Side-chain replacements in a minibinder against an AsnC family regulator

The target is an AsnC family transcriptional regulator from Halobacteria.

Target sequence: MQHGGSPNSSEIFRILADEYARKILVAADQGPMTAKALSEECDASLTTVYRRVSTLQDLELLEERNTVDSNGAHRSEFETALEGLHVDLTDGELSLTLETRDELADNFTSLWDDLRGDD

Starting binder: SYLSPEAAREAIERAKEKVKKLESAEEGFMFIVKLEGIFLKLSPKDMIKYWPEVEAAAKEAIEVVLAEYPSEELRRELEGVVEHMREAMERAAQ

A model of the two together, with the target as the first chain:
């Protein structure tokens, strides 16, 4: 069982309270999906989808996969990394533990890393 | 809590470099929403300081998206993201 970071607990509760974030997590759990496919599946604008995808990636709940379509064009697909959520109330402390896919977690990058531009 | 001044400066400089390398509407969309996310984490002082550069980068990215997918509806949606950031900056300036 992986440890969830305590600093992220409020943000995880907040994003999971969001209807579109939950729809995206459910839709992308069946397999990788493009933002366009998520927009159609979740009945949400592309802007709404991208905003939620960005937050979900930052919290390691969703991972991005870069693929190449049949025409050779690059495309981004998103797949749910969240497998489970455990909440404990012990000694007046509410704690949150995330279960995520190990191979997806290994590929997580920070917001700043996404904007760094690599060598 | 706000990004530190150094993290803010680095993020904005990297954004200015990245916007010139956008090659697809997908990249443009993700850039715009990540830029919005960064901007909304700036201190009030840094919002005011960096607004001209953020607005310019966002508008450049919008044109990348619309070059591939010309749509008046999409233009209005993306310009709404810029307006959301402007409103946040204006509140910070009060």

All structures and binding effects here are computed rather than measured, and they may be mistaken.

The first mutant, Tyr69Met, is predicted to bind better than the starting binder and becomes the working design. Tyr69 sits in a binder loop with no lasting hold on the target, and the flexible methionine only grazes target Leu46. Meanwhile, binder Phe29 loses its contact with target Thr47. These small changes do not really explain the gain.

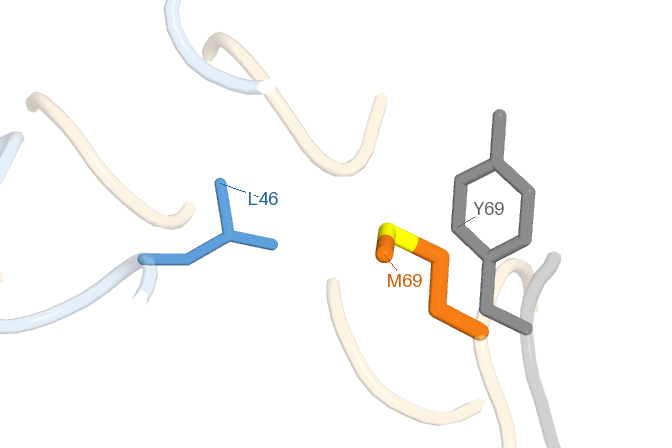
Tyr69Met beside target Leu46, with the old side chain in gray, the new one in orange and the target residue in blue. Only one of the repeated predictions is pictured each time, with dashes for its possible hydrogen bonds; the description keeps to bonds found in a majority of the models.

Lys18Tyr/Lys34Ala is expected to reduce affinity sharply, and the mutant cannot be placed reliably on the target. Lys18, on binder helix 1, has no regular partner, whereas Lys34, on helix 2, forms a salt bridge with target Asp58 and lies against target Trp112. Alanine has neither that charge nor that reach, making it the likelier cause, although the pair does not separate the two effects.

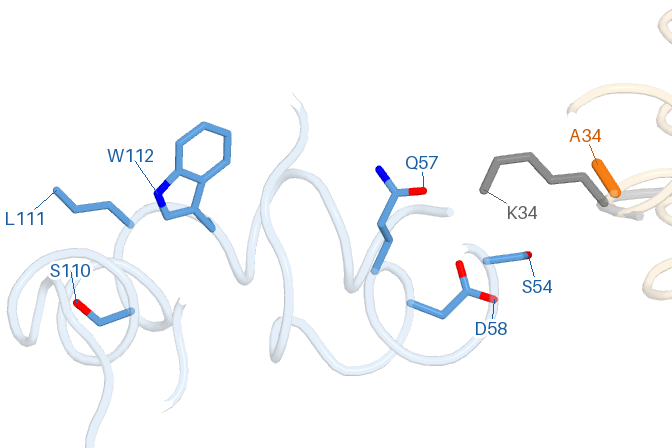
Lys34Ala with target Ser54, Gln57, Asp58 and Trp112.

With Phe29Asp, the binder is predicted to bind far worse. The phenylalanine ring projects from helix 2 onto Leu46 and Tyr50 of a target helix, and with aspartate there no convincing complex emerges. A short carboxylate would leave this nonpolar patch poorly covered and be costly to bury.

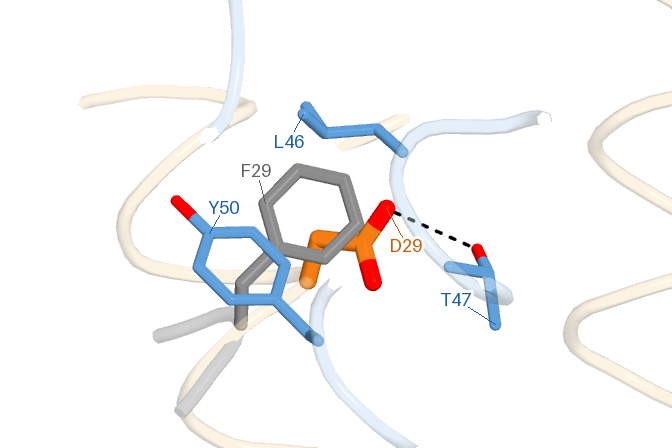
Phe29Asp with target Leu46, Thr47 and Tyr50.

Ala11Met/Glu26Tyr is predicted to be very damaging. On binder helix 1, position 11 loses its backbone hydrogen bond to target Trp112. On helix 2, Glu26 lies along a target strand, against Arg75 and hydrogen-bonded to the Ser76 backbone. The tyrosine instead touches target Tyr50, Glu64, Ser76 and Phe78 and hydrogen-bonds to Glu64, while binder Met30 loses target Phe78. The new contacts apparently fail to repay the lost ones, but either replacement could be responsible.

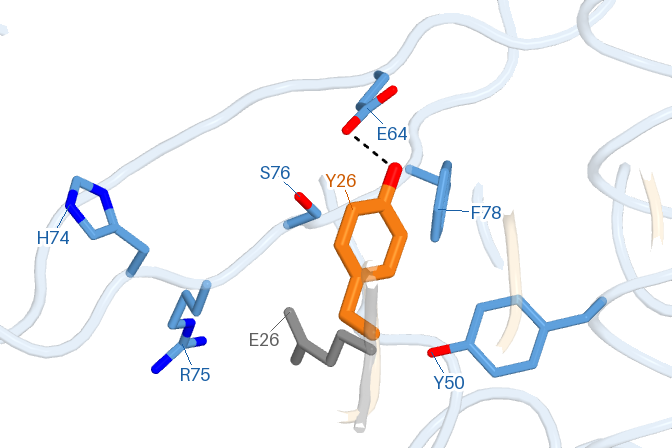
Glu26Tyr among target Tyr50, Glu64, Arg75, Ser76 and Phe78.

Glu77Tyr, on binder helix 4, is expected to reduce affinity greatly. The glutamate hydrogen-bonds to target Thr47, and the tyrosine mutant has no dependable binding arrangement. A rigid ring probably cannot present its hydroxyl where the flexible glutamate puts an oxygen.

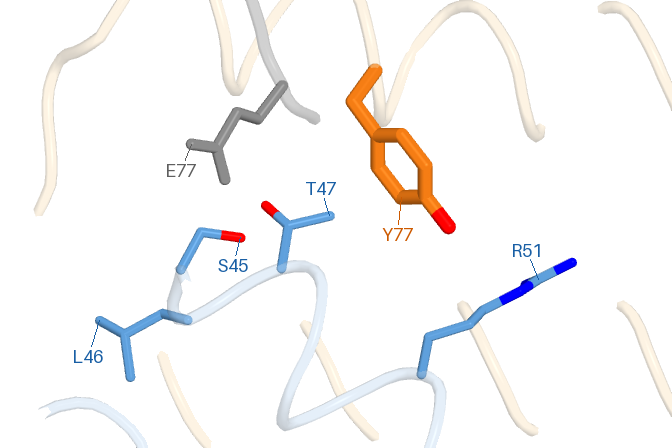
Glu77Tyr near target Ser45, Leu46, Thr47 and Arg51.

On binder helix 2, Glu36Tyr is predicted to be very harmful. Glu36 forms a salt bridge with target Arg51, which a neutral tyrosine cannot preserve. The modelled complex is too uncertain to show what the ring does instead, but losing the charge pair is the simplest explanation.

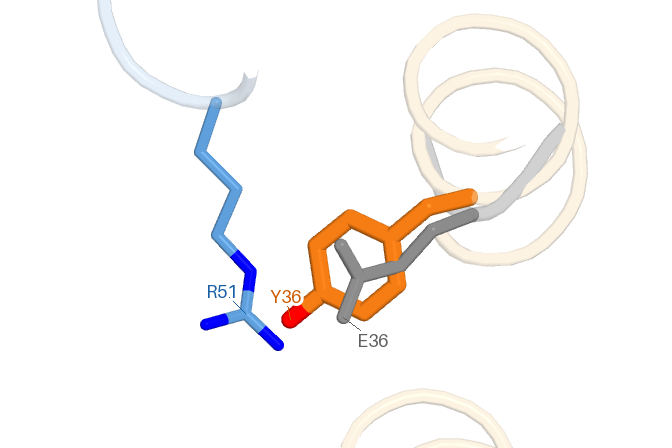
Glu36Tyr laid onto the working design's pose, beside target Arg51.

The Val33Trp/Glu77Ile mutant is predicted to bind much worse, with no well-defined position on the target. Val33, on binder helix 2, fits against target Tyr50 and Arg51, where tryptophan may be too large. Isoleucine at 77 also removes the side-chain hydrogen bond to target Thr47. Either problem might be enough.

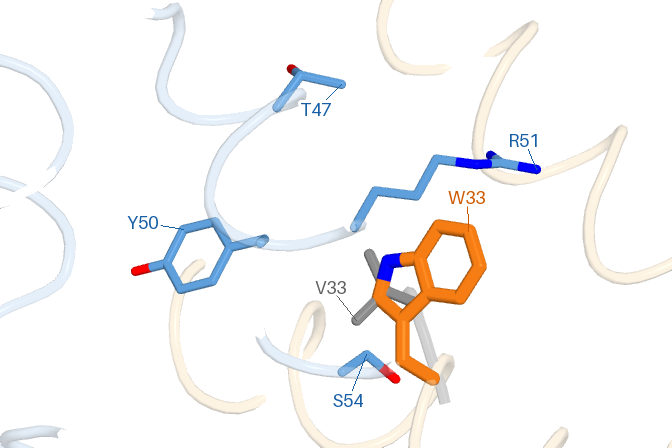
Val33Trp with target Thr47, Tyr50, Arg51 and Ser54.

Phe29Trp/Leu42Met is expected to enhance affinity, and both replacements enter the working design. The larger indole keeps target Leu46 and Tyr50 and also reaches Thr47. The binder shifts, its Glu26 gaining a further hydrogen bond to target Ser76 and its Glu77 one to the backbone of target Thr47. Binder loop position 42 makes no persistent contact before or after, so tryptophan is the more plausible contributor, though it is not tested alone.

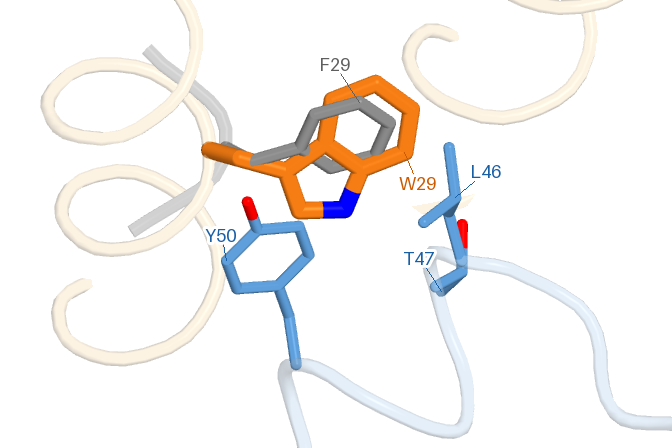
Phe29Trp against target Leu46, Thr47 and Tyr50.

Glu26His/Glu77Gln is predicted to be tolerated, without a gain, so the working design stays. Glutamine keeps the hydrogen bonds to target Thr47, suggesting that this site needs a suitable polar group more than a charge. Histidine gives up target Arg75 but hydrogen-bonds to target Tyr50, Glu64 and Ser76 and rests against Phe78. The binder moves and its Met30 parts from that phenylalanine, so gains and losses may cancel.

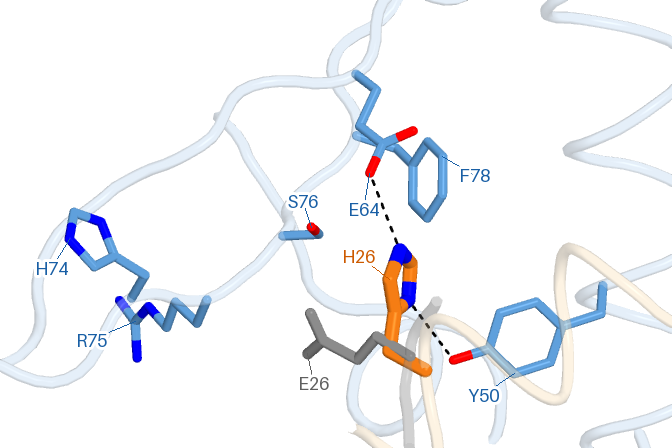
Glu26His among target Tyr50, Glu64, Ser76 and Phe78.

Trp29Val/Lys34Asn is predicted to be highly damaging. The small valine retains target Tyr50 but no longer covers Leu46 or Thr47. Asparagine preserves the hydrogen bond that Lys34 now makes to target Ser54, but not the salt bridge to Asp58. Binder Glu26 also loses its contact with target Arg75 and its hydrogen bonds to Ser76, so the disturbance appears to spread along helix 2.

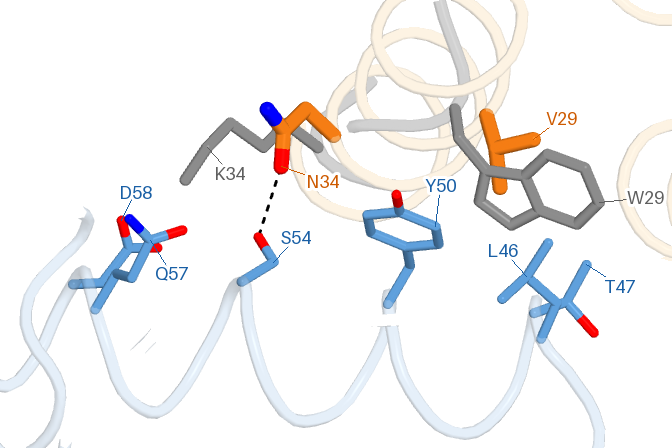
Trp29Val/Lys34Asn with target Leu46, Thr47, Tyr50, Ser54 and Asp58.

With Val33Tyr/Val81Tyr, the binder is predicted to bind far worse, and no trustworthy complex is obtained. Val33 sits against target Tyr50 and Arg51, while Val81, on binder helix 4, just brushes target Thr47 and Arg51. Two aromatic rings in place of compact valines probably crowd the same stretch of target helix.

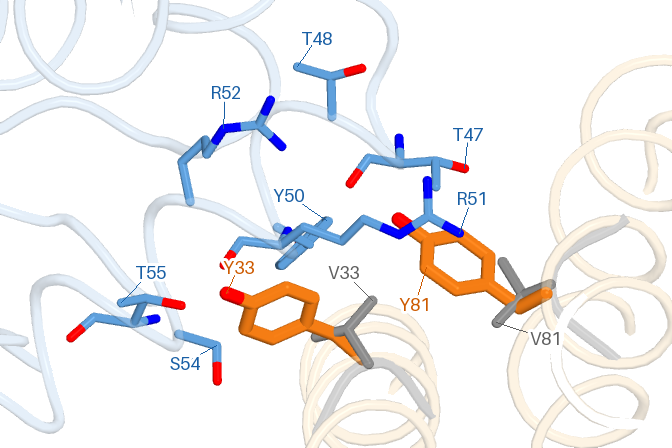
Val33Tyr/Val81Tyr laid onto the working design's pose, with target Thr47, Tyr50, Arg51 and Ser54.

Trp29Tyr/Lys34Ser is expected to reduce affinity substantially. Tyrosine covers target Leu46, Thr47 and Tyr50 as tryptophan does, even adding hydrogen bonds to Thr47, and binder Met30 picks up target Val53. Serine still hydrogen-bonds to target Ser54, leaving the salt bridge to Asp58 as the obvious loss. That points to the lysine's charge, although burying the tyrosine hydroxyl could carry its own cost.

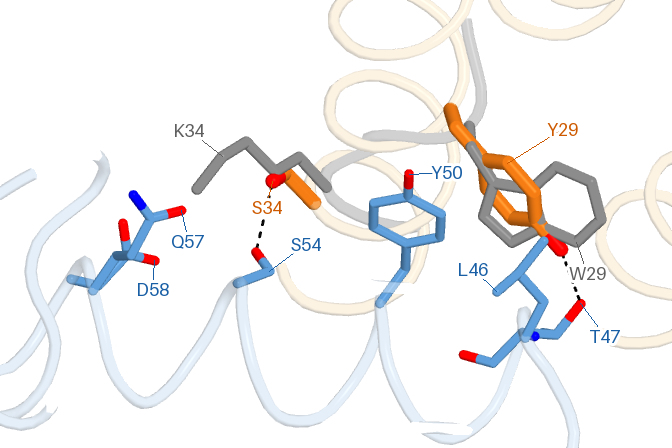
Trp29Tyr/Lys34Ser with target Leu46, Thr47, Tyr50, Ser54 and Asp58.

The Glu26Asp/Glu77Tyr pair is predicted to be very harmful and leaves the binder's placement unresolved. It alters two polar anchors at once, Glu26 on target Ser76 and Glu77 on target Thr47. Since Glu77Tyr alone has a similar effect on an earlier working design, this mutant says little about the aspartate.

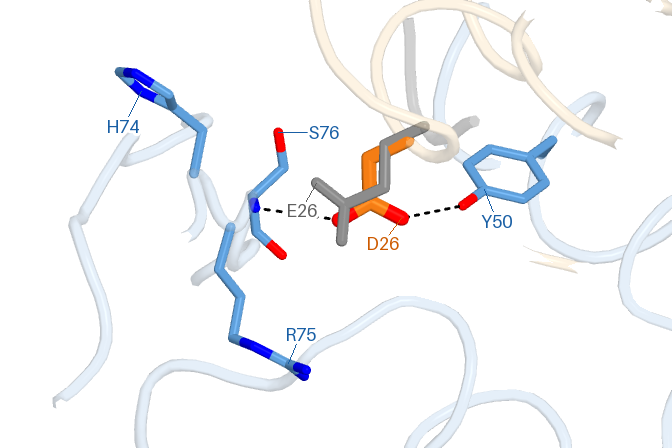
Glu26Asp near target Tyr50, His74, Arg75 and Ser76.

Glu26Asp/Trp29Met is predicted to be advantageous and becomes the working design. The shorter aspartate lets go of target Arg75, keeps the hydrogen bond to the Ser76 backbone and adds one to Tyr50. Methionine still covers target Leu46, Thr47 and Tyr50, and binder Leu74, on helix 4, now meets Leu46 too. A flexible nonpolar chain may let the helices settle more snugly, though the credit cannot be divided between the replacements.

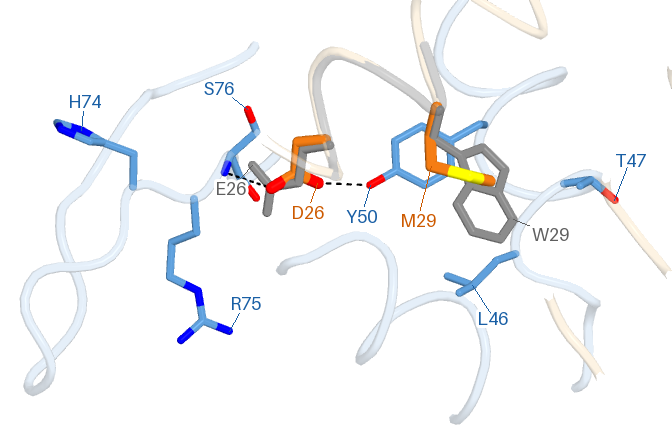
Glu26Asp/Trp29Met with the old binder laid onto the new pose, showing target Leu46, Thr47, Tyr50 and Ser76.

The Asp26Leu/Lys34Asn mutant is predicted to bind much worse. Leucine touches target Tyr50, but its side chain cannot hydrogen-bond to that residue or to Ser76. Asparagine keeps target Ser54 and contacts Trp112 while forfeiting the Asp58 salt bridge, and binder Met30 loses target Phe78. Surface contact seems a poor substitute for these polar interactions.

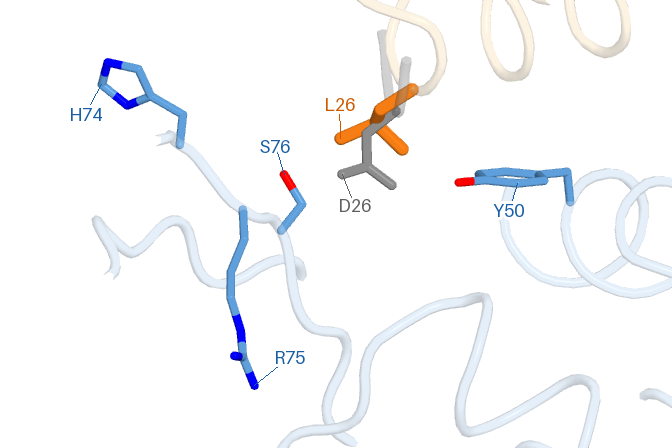
Asp26Leu near target Tyr50, His74, Arg75 and Ser76.

Arg14Glu is predicted to be harmless but no better, and is not carried forward. Neither side chain at this position on binder helix 1 engages the target consistently, which probably explains why even a charge reversal makes little difference.

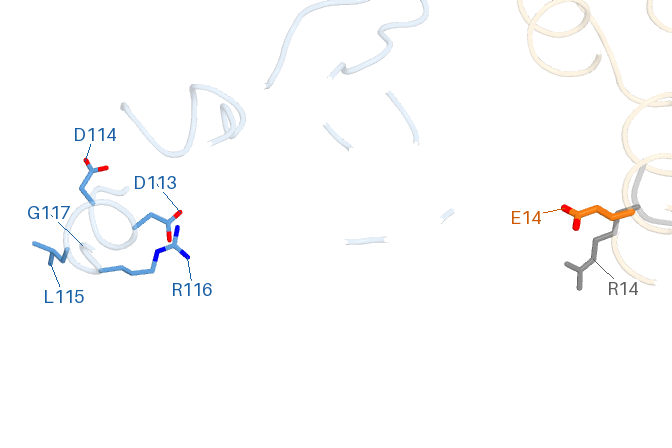
Arg14Glu with the target segment from Asp113 to Gly117.

Arg14Lys/Lys18Tyr is expected to leave affinity about the same, and the working design is retained. Both new side chains on binder helix 1 lean on target Leu111, where the old ones have no stable partner, yet these contacts seem to add little. Tolerance of Tyr18 here strengthens the suspicion that alanine is the trouble in Lys18Tyr/Lys34Ala.

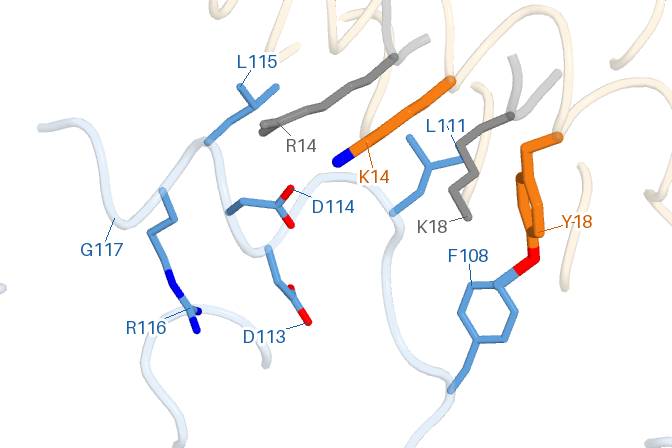
Arg14Lys/Lys18Tyr with target Phe108, Leu111 and Asp113 to Gly117.

Asp26Ile/Ile38Val is predicted to be severely damaging. Isoleucine at 26 stays against target Ser76 but loses the hydrogen bonds to its backbone and to target Tyr50, and binder Leu74 comes away from target Leu46. Position 38, also on binder helix 2, has no sustained target contact with either side chain, so the missing polar group at 26 is the likelier cause.

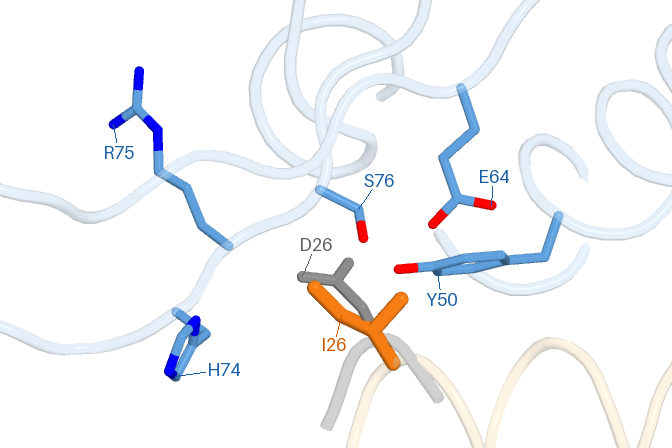
Asp26Ile among target Tyr50, Glu64, Arg75 and Ser76.

The best design overall carries Glu26Asp/Phe29Met/Leu42Met/Tyr69Met relative to the starting binder. It is predicted to bind far better than the start, with a confidently modelled interface.

Final binder: SYLSPEAAREAIERAKEKVKKLESADEGMMFIVKLEGIFLKMSPKDMIKYWPEVEAAAKEAIEVVLAEMPSEELRRELEGVVEHMREAMERAAQ

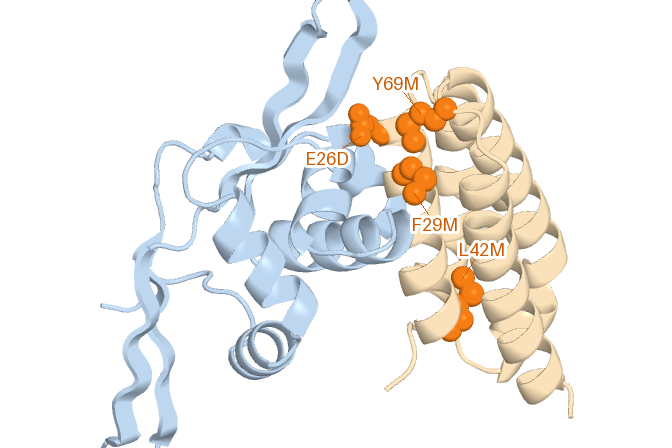
The whole final complex, with the target in pale blue, the binder in pale orange and the side chains that differ from the start as orange spheres.

The predictions favor a binder that lays helix 2, supported by helix 4, against the target helix running from Leu46 to Asp58. The center is nonpolar: binder Met29 covers target Leu46, Thr47 and Tyr50, binder Met30 meets target Tyr50, Ser54 and Phe78, and binder Val33 fits against target Tyr50 and Arg51. From helix 4, Leu74 and Val81 add contacts with target Leu46 and Thr47, respectively. Position 29 appears to suit a sizeable hydrophobic side chain, such as methionine or tryptophan, while 33 and 81 seem best kept compact.

Around that center, the predictions favor well-matched polar groups. Binder position 26 does best in the design with aspartate, which hydrogen-bonds to target Tyr50 and the Ser76 backbone, though glutamate and histidine also appear workable. Binder Lys34 and Glu36 supply charges opposite to target Asp58 and Arg51, and glutamate or glutamine at binder position 77 satisfies target Thr47.

The clearest things to avoid on the binder are aspartate at 29 and tyrosine at 36 or 77, each predicted to be very harmful alone. Paired replacements also argue against losing the lysine at 34, putting leucine, isoleucine or tyrosine at 26, or placing large rings at 33 and 81. Extra contacts from positions 14 and 18 bring no predicted gain, so the priority is a close nonpolar fit around target Tyr50 with the surrounding hydrogen bonds and salt bridges intact.